# Swapping side chains in a minibinder against shikimate kinase

The target was shikimate kinase from Mycobacteriales.

Target sequence: MGAVGFAPLCVFVGLPGSGKTTAGKRLSRALQLPFLDTDQVIEEQYGKSCGEVFAELGESAFREIEEDVVAECLAHHEGILALGGGAVLSSRTRTLLAEVPVIFLDISAAEGIRRTADTSTRPVLAAKDPAEHYRQLRRIRRPYYQEVADLTIRPEHRKPLDVIDGICAFLGRARLTADVDDD

Starting minibinder sequence: MSIQEKVRRLRAAVKRVFRKYFPAEWRAGNQELEYARQALVQEYRAGLERGASDEEIVEALRERLKPAFKGKSEEDLEEAVERLREVVDQ

A model of the two together, with the target as the first chain:
């Protein structure tokens, strides 16, 4: 059987609203490496949003799909990878993550609630009290992010370049460009 | 083997060592242990970049490991160092 490759330079994890995609794209620009998001891979495979896929198939099937997508990305994506917020619930995924550098973007519950409250798309929070649902989600998942993390960053209220410089130092890489902001 | 790949292999070995000797703290995401692991990896990278010998690198890793292993036996510390040496010597 082919070697289980651990191709990514690093992997971002964190709750919805933590900024995994934004930080990942900034790092991608800084190091001139490609960026991939496992939620986007799933959405491209199904032609619909992850929320719609989840609602259509149910959680168990969605998590199995997610596990396989994550394993495939870890085997082949030579760049910056971001995982969907629930990916760390899988023990299989957590085992694979032991072999790659993992960056946990750890935002406060208040900031996460604020960032996810304004989405006009179907919010992941279908509960009567979305703020309380987010806090519960954070309580349940944060131990898993902490378990897999090699570097924990609190990105809120920090300049983007300072966050990127910290990640680059952690990875032992020099920035190739000062312009890390996307359009 | 590039420095990046050598560092990746040592990071994985460091994770395995800390999971073995600090399982409760590992599952809890203990921040002090996260810092200790990061310091070990940075020490290895620095040694590789300055061309230190394998033995010089192993001794530097031992010194970085000692604070985390303060409550462990000397035998545990030496076993942990040996797991890291196995990676360094490759």
């Amino acid at each position: 059987m082919g070697a289980v490759g651990f191709a990514p330079l690093c992997v971002f994890v964190g709750l919805p609203g933590s900024g995994k995609t934004t930080a990942g794209k900034r790092l991608s620009r800084a190091l001139q490496l490609p960026f991939l998001d496992t939620d986007q891979v799933i959405e491209e495979q199904y032609g619909k949003s992850c929320g719609e896929v989840f609602a259509e198939l149910g959680e168990s099937a969605f998590r199995e799909i997610e596990e396989d997508v994550v394993a495939e990305c870890l085997a082949h994506h030579e760049g910056i990878l971001a995982l969907g917020g629930g990916a760390v619930l899988s023990s299989r995924t957590r085992t694979l993550l032991a072999e790659v550098p993992v960056i946990f973007l750890d935002i406060s519950a208040a900031e996460g609630i604020r960032r996810t409250a304004d989405t006009s798309t179907r919010p992941v929070l279908a509960a009567k009290d979305p703020a309380e649902h987010y806090r519960q989600l954070r309580r349940i998942r944060r131990p898993y992010y902490q378990e897999v993390a090699d570097l924990t960053i609190r990105p809120e209220h920090r300049k983007p370049l300072d966050v990127i410089d910290g990640i680059c130092a952690f990875l032992g890489r020099a920035r190739l460009t000062a312009d890390v902001d996307d359009d | 083997m590039s420095i990046q790949e050598k560092v990746r292999r040592l990071r994985a070995a460091v994770k395995r060592v800390f999971r073995k000797y600090f399982p409760a703290e590992w599952r809890a995401g203990n921040q002090e242990l996260e810092y200790a692991r990061q310091a070990l990896v940075q020490e290895y990278r620095a040694g590789l970049e300055r061309g230190a010998s394998d033995e010089e690198i192993v001794e530097a890793l031992r010194e970085r490991l000692k604070p985390a292993f303060k409550g462990k036996s000397e035998e545990d510390l030496e076993e942990a160092v040996e797991r890291l040496r196995e990676v360094v010597d490759q």

All structures and binding effects described here were computed, not measured.

## 1. Gln31→Ile

Gln31→Ile probably made no difference to predicted binding. Gln31, in the binder's third helix, had only grazed target Thr152, so there was little to lose. The isoleucine candidate could not be placed reliably, and the starting design remained the current lead.

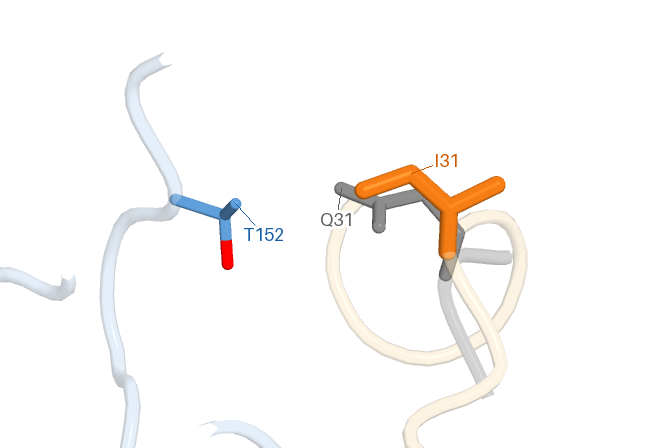
Gln31→Ile near target Thr152, with the old side chain gray, the new one orange and target residues blue. Each close-up shows one of several predicted models, with close polar atoms joined by dashes; the text follows the consensus of the predictions, so the two can differ.

## 2. Arg19→Lys

Basically, Arg19→Lys pushed predicted binding upward. Neither side chain at this first-helix position held a steady target contact, and binder Glu34 lost a hydrogen bond to the backbone of target Leu151. The contacts did not explain the gain, but the swap was carried forward.

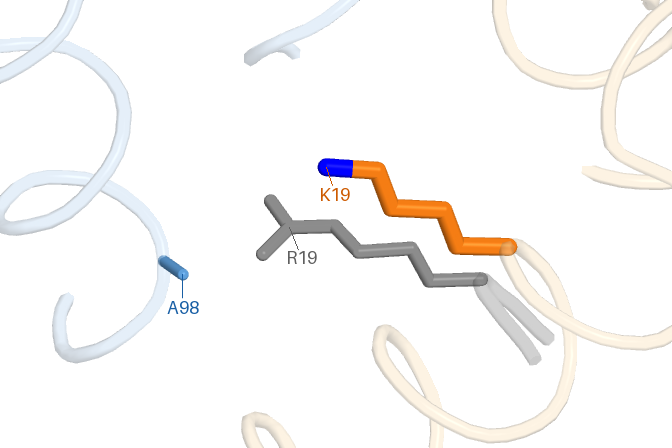
Arg19→Lys, shown with target Ala98.

## 3. Glu34→Arg

As for Glu34→Arg, the binder ended up binding far worse in the prediction. From the third helix, Glu34 had rested against target Asp150, Leu151 and Thr152, hydrogen-bonding to the threonine's backbone and side chain. Arginine gave no dependable pose, perhaps because it was too long for the space, and was dropped.

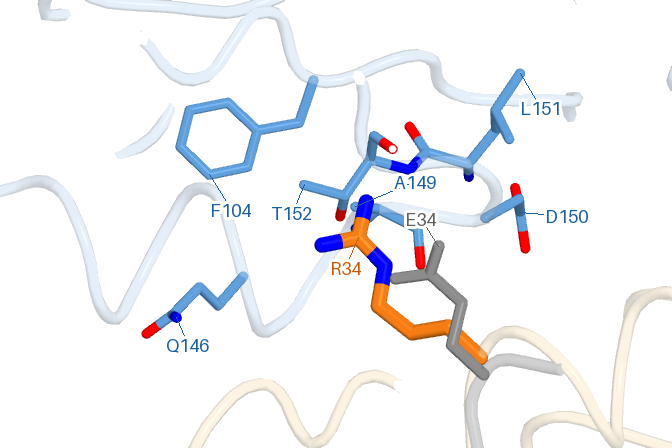
Glu34→Arg laid onto the earlier pose, with target residues including Asp150, Leu151 and Thr152.

## 4. Glu34→Ala + Tyr35→Met

With Glu34→Ala + Tyr35→Met, the binder was expected to bind far more tightly. Alanine gave up the glutamate's hydrogen bonds and only brushed target Asp150 and Phe170. Next door, methionine packed against Phe170, whereas tyrosine had held no steady contact.

The binder shifted, gaining first-helix contacts with target Ala98 and Val100 while its Arg37 and Gln38 lost hydrogen bonds. A small residue beside a flexible, nonpolar one may have let the third helix settle against the aromatic ring. Both swaps entered the current lead.

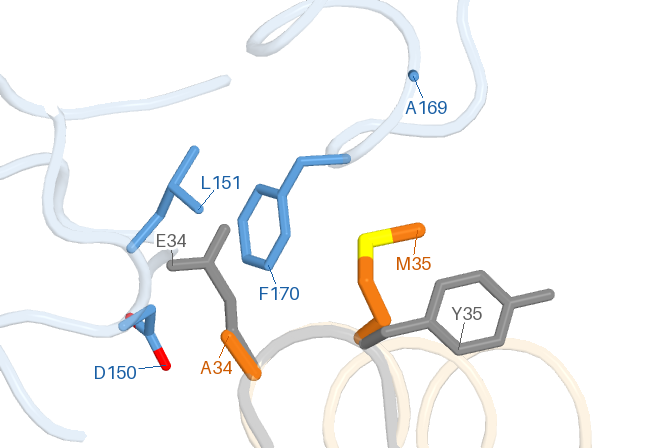
Glu34→Ala + Tyr35→Met near target Asp150, Leu151, Ala169 and Phe170, with the old binder laid onto the new pose.

## 5. Gln31→Ile

Gln31→Ile probably improved binding in this setting, according to the prediction, and was kept. Glutamine's hydrogen bond to the backbone of target Thr152 gave way to a light touch on Leu151, a suitably nonpolar partner for isoleucine. The same swap had been neutral earlier, which suggested that its value depended on the shifted pose or its new neighbors.

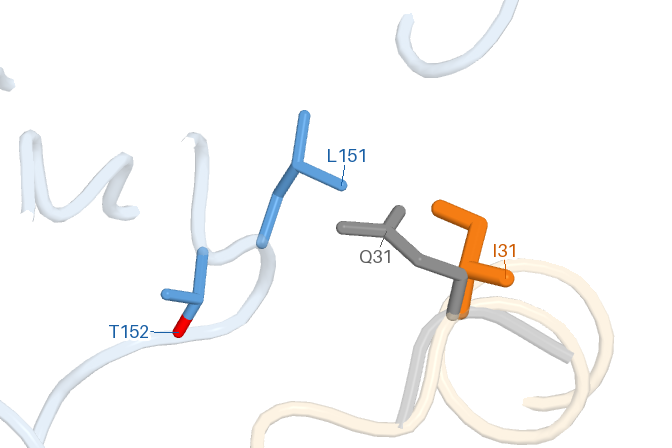
Gln31→Ile beside target Leu151 and Thr152.

## 6. Lys19→Arg + Arg37→Ala

Basically, Lys19→Arg + Arg37→Ala pushed predicted binding steeply downward, and neither was kept. Arg19 preserved lysine's hydrogen bond to the backbone of target Glu147 and added packing there. Alanine at third-helix position 37, however, lost arginine's bond to the backbone of target Asp150, and binder Lys15 changed backbone partners. Losing that anchor may have hurt, but arginine at 19 had already fared worse than lysine, so either swap could have contributed.

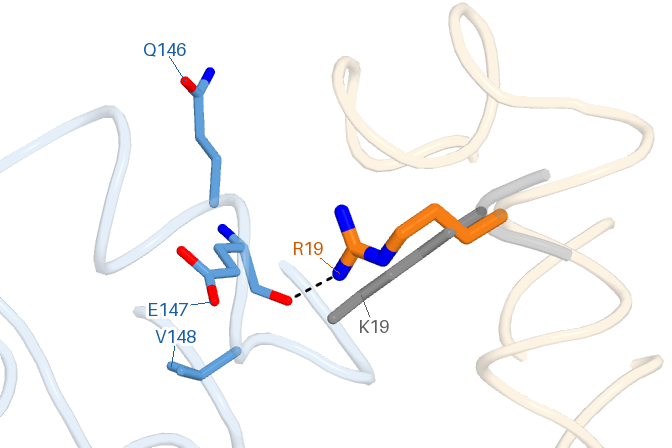
Lys19→Arg beside target Gln146, Glu147 and Val148.

## 7. Gln4→Ser + Arg37→Ile

As for Gln4→Ser + Arg37→Ile, modelled binding ended up far worse, with no trustworthy pose, and the current lead stood. Gln4, early in the first helix, had merely skimmed target Ala7. Isoleucine's side chain could not replace Arg37's hydrogen bond to the backbone of target Asp150, a plausible cause that this pair did not isolate.

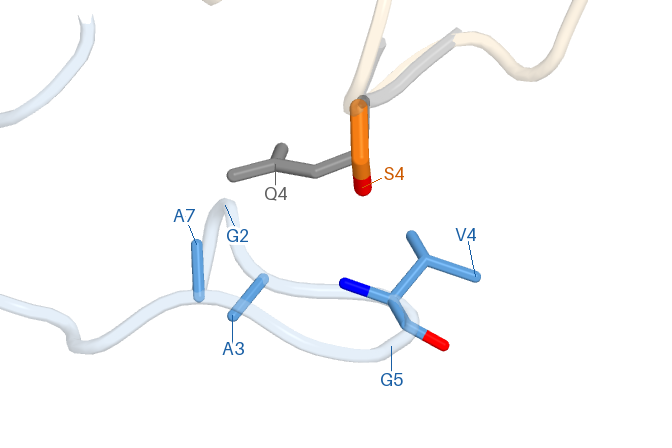
Gln4→Ser laid onto the earlier pose, near target Gly2 through Gly5 and Ala7.

## 8. Trp26→His + Gly29→Tyr

With Trp26→His + Gly29→Tyr, the binder was expected to bind far less tightly. Trp26, in the second helix, had hydrogen-bonded to the backbone of target Gln146 and Glu147 and leaned on the latter. The smaller histidine held no lasting contact, and binder Lys19 also lost its bond to Glu147.

In the loop, where glycine had grazed target Thr152, tyrosine packed against it and hydrogen-bonded to target Asp106, Arg142 and Gln146. These additions apparently failed to compensate, and the pair was discarded.

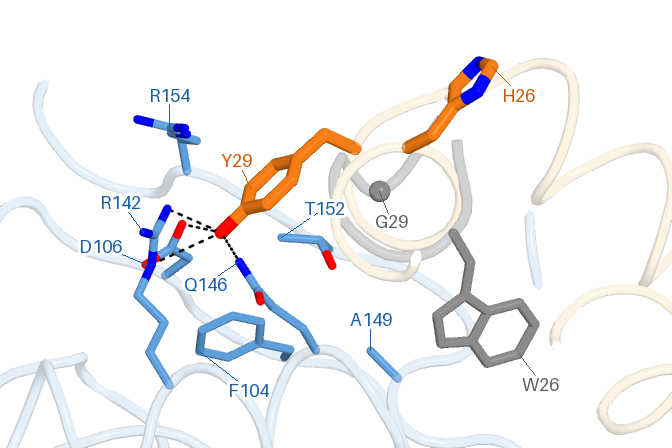
Trp26→His + Gly29→Tyr, with target residues including Asp106, Arg142, Gln146 and Thr152.

## 9. Arg9→Lys + Asn30→Gly

Arg9→Lys + Asn30→Gly probably improved binding, as computed. Neither old residue had touched the target steadily. Lys9, in the first helix, formed a salt bridge with target Glu99, while Gly30, in the loop, lay lightly against target Asp150 and Leu151.

Glycine's flexibility may have helped neighboring Gly29 form its new backbone-to-backbone hydrogen bond with target Thr152. Binder Arg8 also reached the backbone of target Leu74, and Trp26 packed against target Ala149. Both swaps joined the current lead, their separate shares unknown.

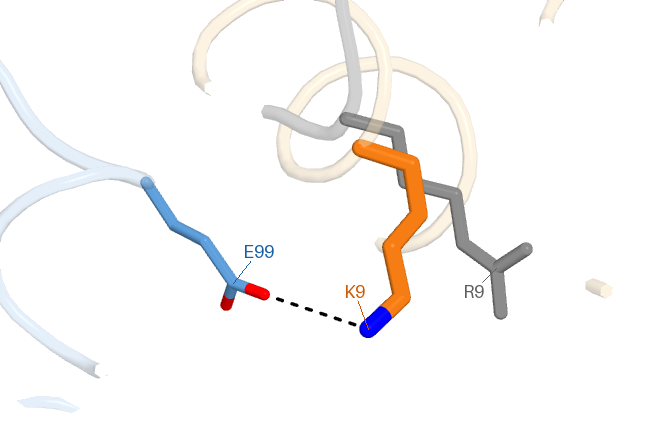
Arg9→Lys beside target Glu99.

## 10. Ile31→Ala + Ala34→Gln

Basically, Ile31→Ala + Ala34→Gln sent predicted binding sharply downward. Both old residues had packed against target Leu151 and Phe170, with Ile31 also reaching Gly166. Ala31 made no steady contact, while Gln34 hydrogen-bonded to target Thr152 much as the original glutamate had. The pose shifted, and binder Arg8 and Lys9 lost their polar links. Trading nonpolar packing for hydrogen bonds seemed a poor bargain here, and neither swap stayed.

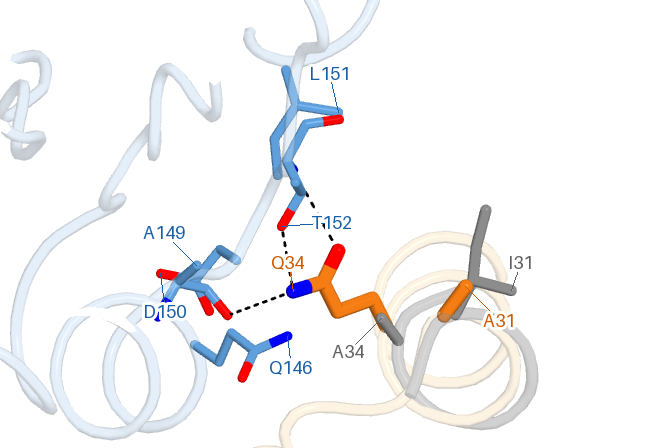
Ile31→Ala + Ala34→Gln near target Asp150, Leu151 and Thr152, with the old binder laid onto the new pose.

## 11. Gln38→Met

As for Gln38→Met, the binder ended up with far weaker predicted binding, and the swap was set aside. Gln38, in the third helix, had made only glancing contact with target Pro101, Phe170 and Leu171. Such nonpolar neighbors might have seemed suited to methionine, yet no reliable pose emerged. The contacts left the loss unexplained.

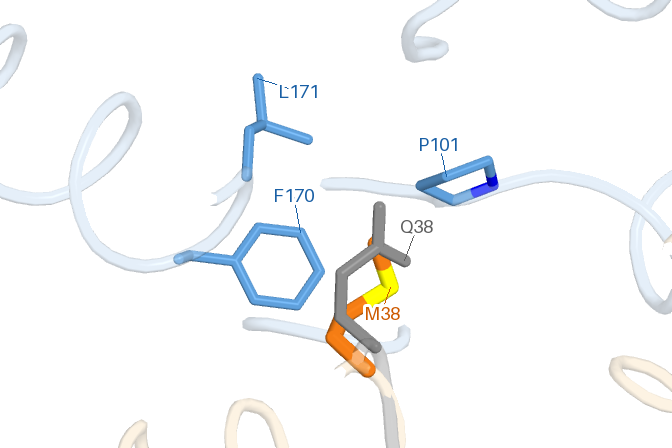
Gln38→Met near target Pro101, Phe170 and Leu171.

## 12. Gly29→Tyr + Ile31→Pro

With Gly29→Tyr + Ile31→Pro, the binder was expected to hold on far less tightly. Tyrosine hydrogen-bonded to target Asp106, Arg142 and Arg154, but glycine's backbone bond to Thr152 disappeared. Proline lost isoleucine's packing against target Leu151, Gly166 and Phe170. Once again, a well-connected tyrosine had accompanied a loss, although its partner swap could have been responsible. The current lead was unchanged.

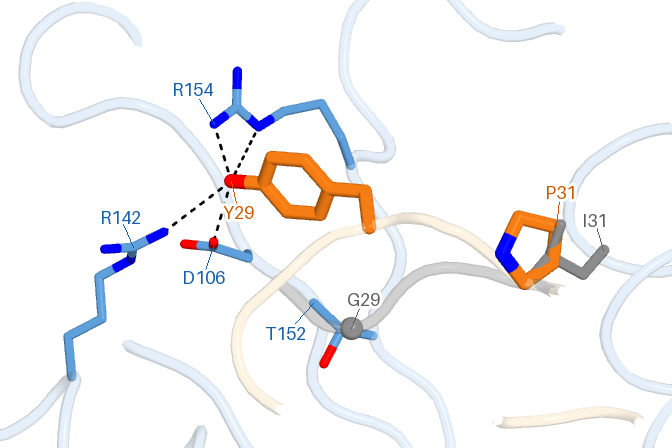
Gly29→Tyr + Ile31→Pro near target Asp106, Arg142, Thr152 and Arg154, with the old binder laid onto the new pose.

## 13. Arg8→Ile + Arg45→Gln

Arg8→Ile + Arg45→Gln probably impaired binding, with a large predicted loss and no credible placement. In the first helix, Arg8 had hydrogen-bonded to the backbone of target Leu74 and rested against Glu99. In the third, Arg45 had scarcely met target Phe6. Isoleucine's lack of reach and charge offered a possible explanation, though neither swap was tested alone. Both arginines stayed.

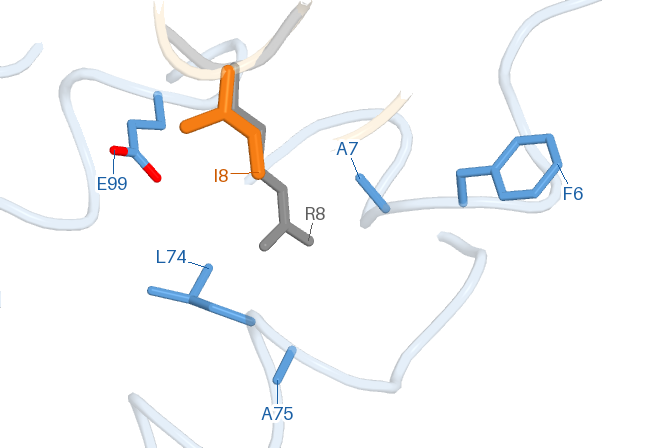
Arg8→Ile laid onto the earlier pose, with target residues including Leu74 and Glu99.

## 14. Met35→Tyr

Basically, Met35→Tyr drove computed binding far downward. Methionine had by now been packing against target Ala169, whereas tyrosine met Phe170. Binder Arg8, Trp26 and Gly29 lost their respective contacts with target Leu74, Ala149 and Thr152, suggesting that the rigid ring disturbed the wider fit. This lone reversal showed that methionine mattered in its own right in the current lead, where it remained.

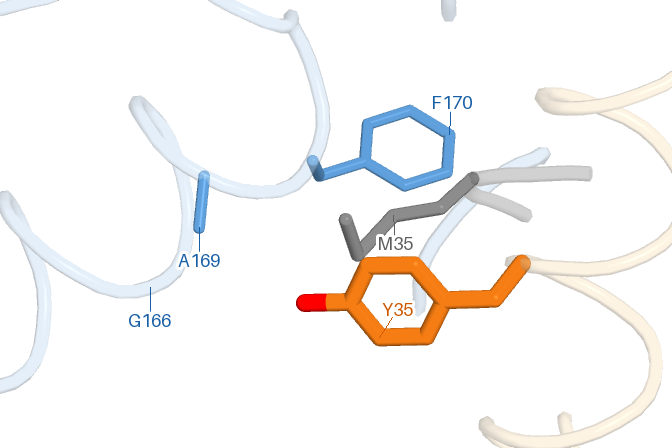
Met35→Tyr beside target Gly166, Ala169 and Phe170.

## 15. Gln4→Leu + Arg8→Tyr

As for Gln4→Leu + Arg8→Tyr, predicted binding ended up much worse, and the candidate, which lacked a convincing pose, was dropped. Gln4 had only brushed target Phe6 and Ala7. Tyrosine may have been unable to reproduce Arg8's hold on target Leu74 and Glu99, but again the arginine had not been changed alone.

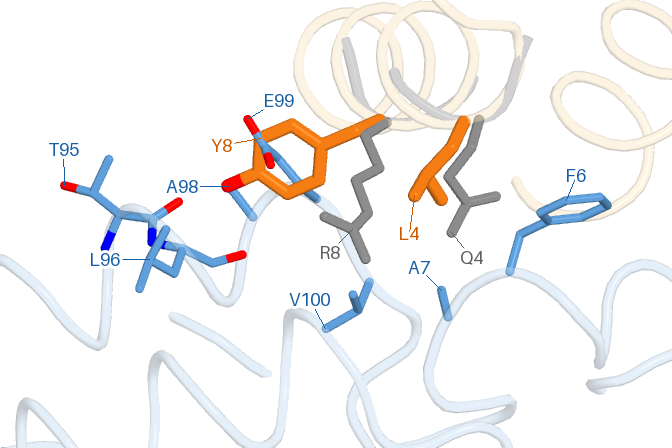
Gln4→Leu + Arg8→Tyr laid onto the earlier pose, with target residues including Phe6, Ala7 and Glu99.

## 16. Gln4→Met + Lys15→Arg

With Gln4→Met + Lys15→Arg, the binder was expected to bind far less tightly, and its placement was uncertain. While Gln4 had been peripheral, first-helix Lys15 had hydrogen-bonded to the backbone of target Leu97, Ala98 and Val100 and formed a salt bridge with Asp150. Arginine kept the charge, but its broad, flat tip may not have fitted where lysine's compact one did. A cost from Met4 could not be excluded, and neither swap was kept.

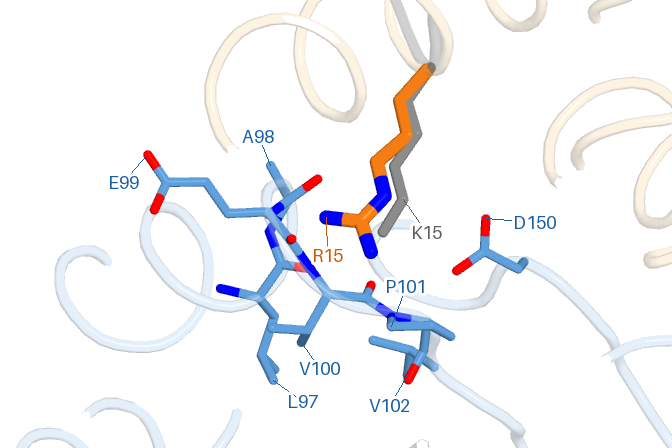
Lys15→Arg laid onto the earlier pose, with target residues including Leu97, Ala98, Val100 and Asp150.

## What this target wants from a binder

The best design was candidate 9, carrying Arg9→Lys + Arg19→Lys + Asn30→Gly + Gln31→Ile + Glu34→Ala + Tyr35→Met. It was predicted to bind far better than the start, with a confidently modelled interface.

Final sequence: MSIQEKVRKLRAAVKRVFKKYFPAEWRAGGIELAMARQALVQEYRAGLERGASDEEIVEALRERLKPAFKGKSEEDLEEAVERLREVVDQ

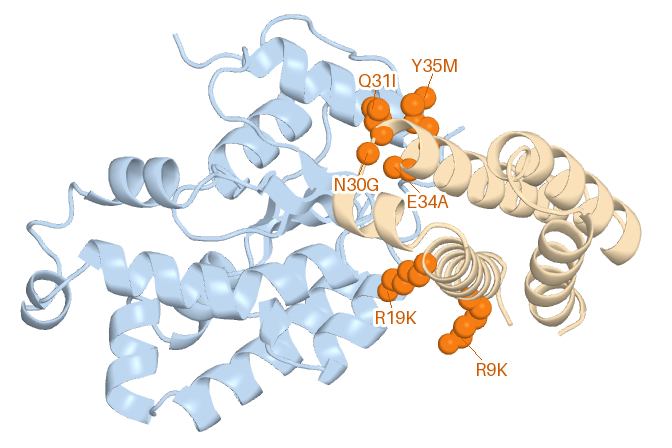
The whole final complex, with the target pale blue, the binder pale orange and side chains that differ from the start as orange spheres.

The predictions favored a nonpolar patch on the binder's third helix, with branched Ile31, small Ala34 and flexible Met35 covering target Leu151, Gly166, Ala169 and Phe170. Around it they favored positive side chains meeting acids and exposed backbone: Arg8 and Lys9 near target Glu99, Lys15 between target Leu97, Ala98, Val100 and Asp150, Lys19 at target Glu147, and Arg37 at target Asp150. Binder Trp26 bonded to the backbone of target Gln146 and Glu147, while the Gly29–Gly30 loop lay against the strand bearing target Thr152.

The predictions disfavored arginine at binder position 34, tyrosine at 35 and methionine at 38. Replacing Arg8, Lys15, Trp26, Gly29, Ile31 or Arg37 also looked costly, though that evidence came from paired swaps. Overall, they favored keeping the nonpolar fit and backbone anchors together over adding hydrogen bonds at their expense.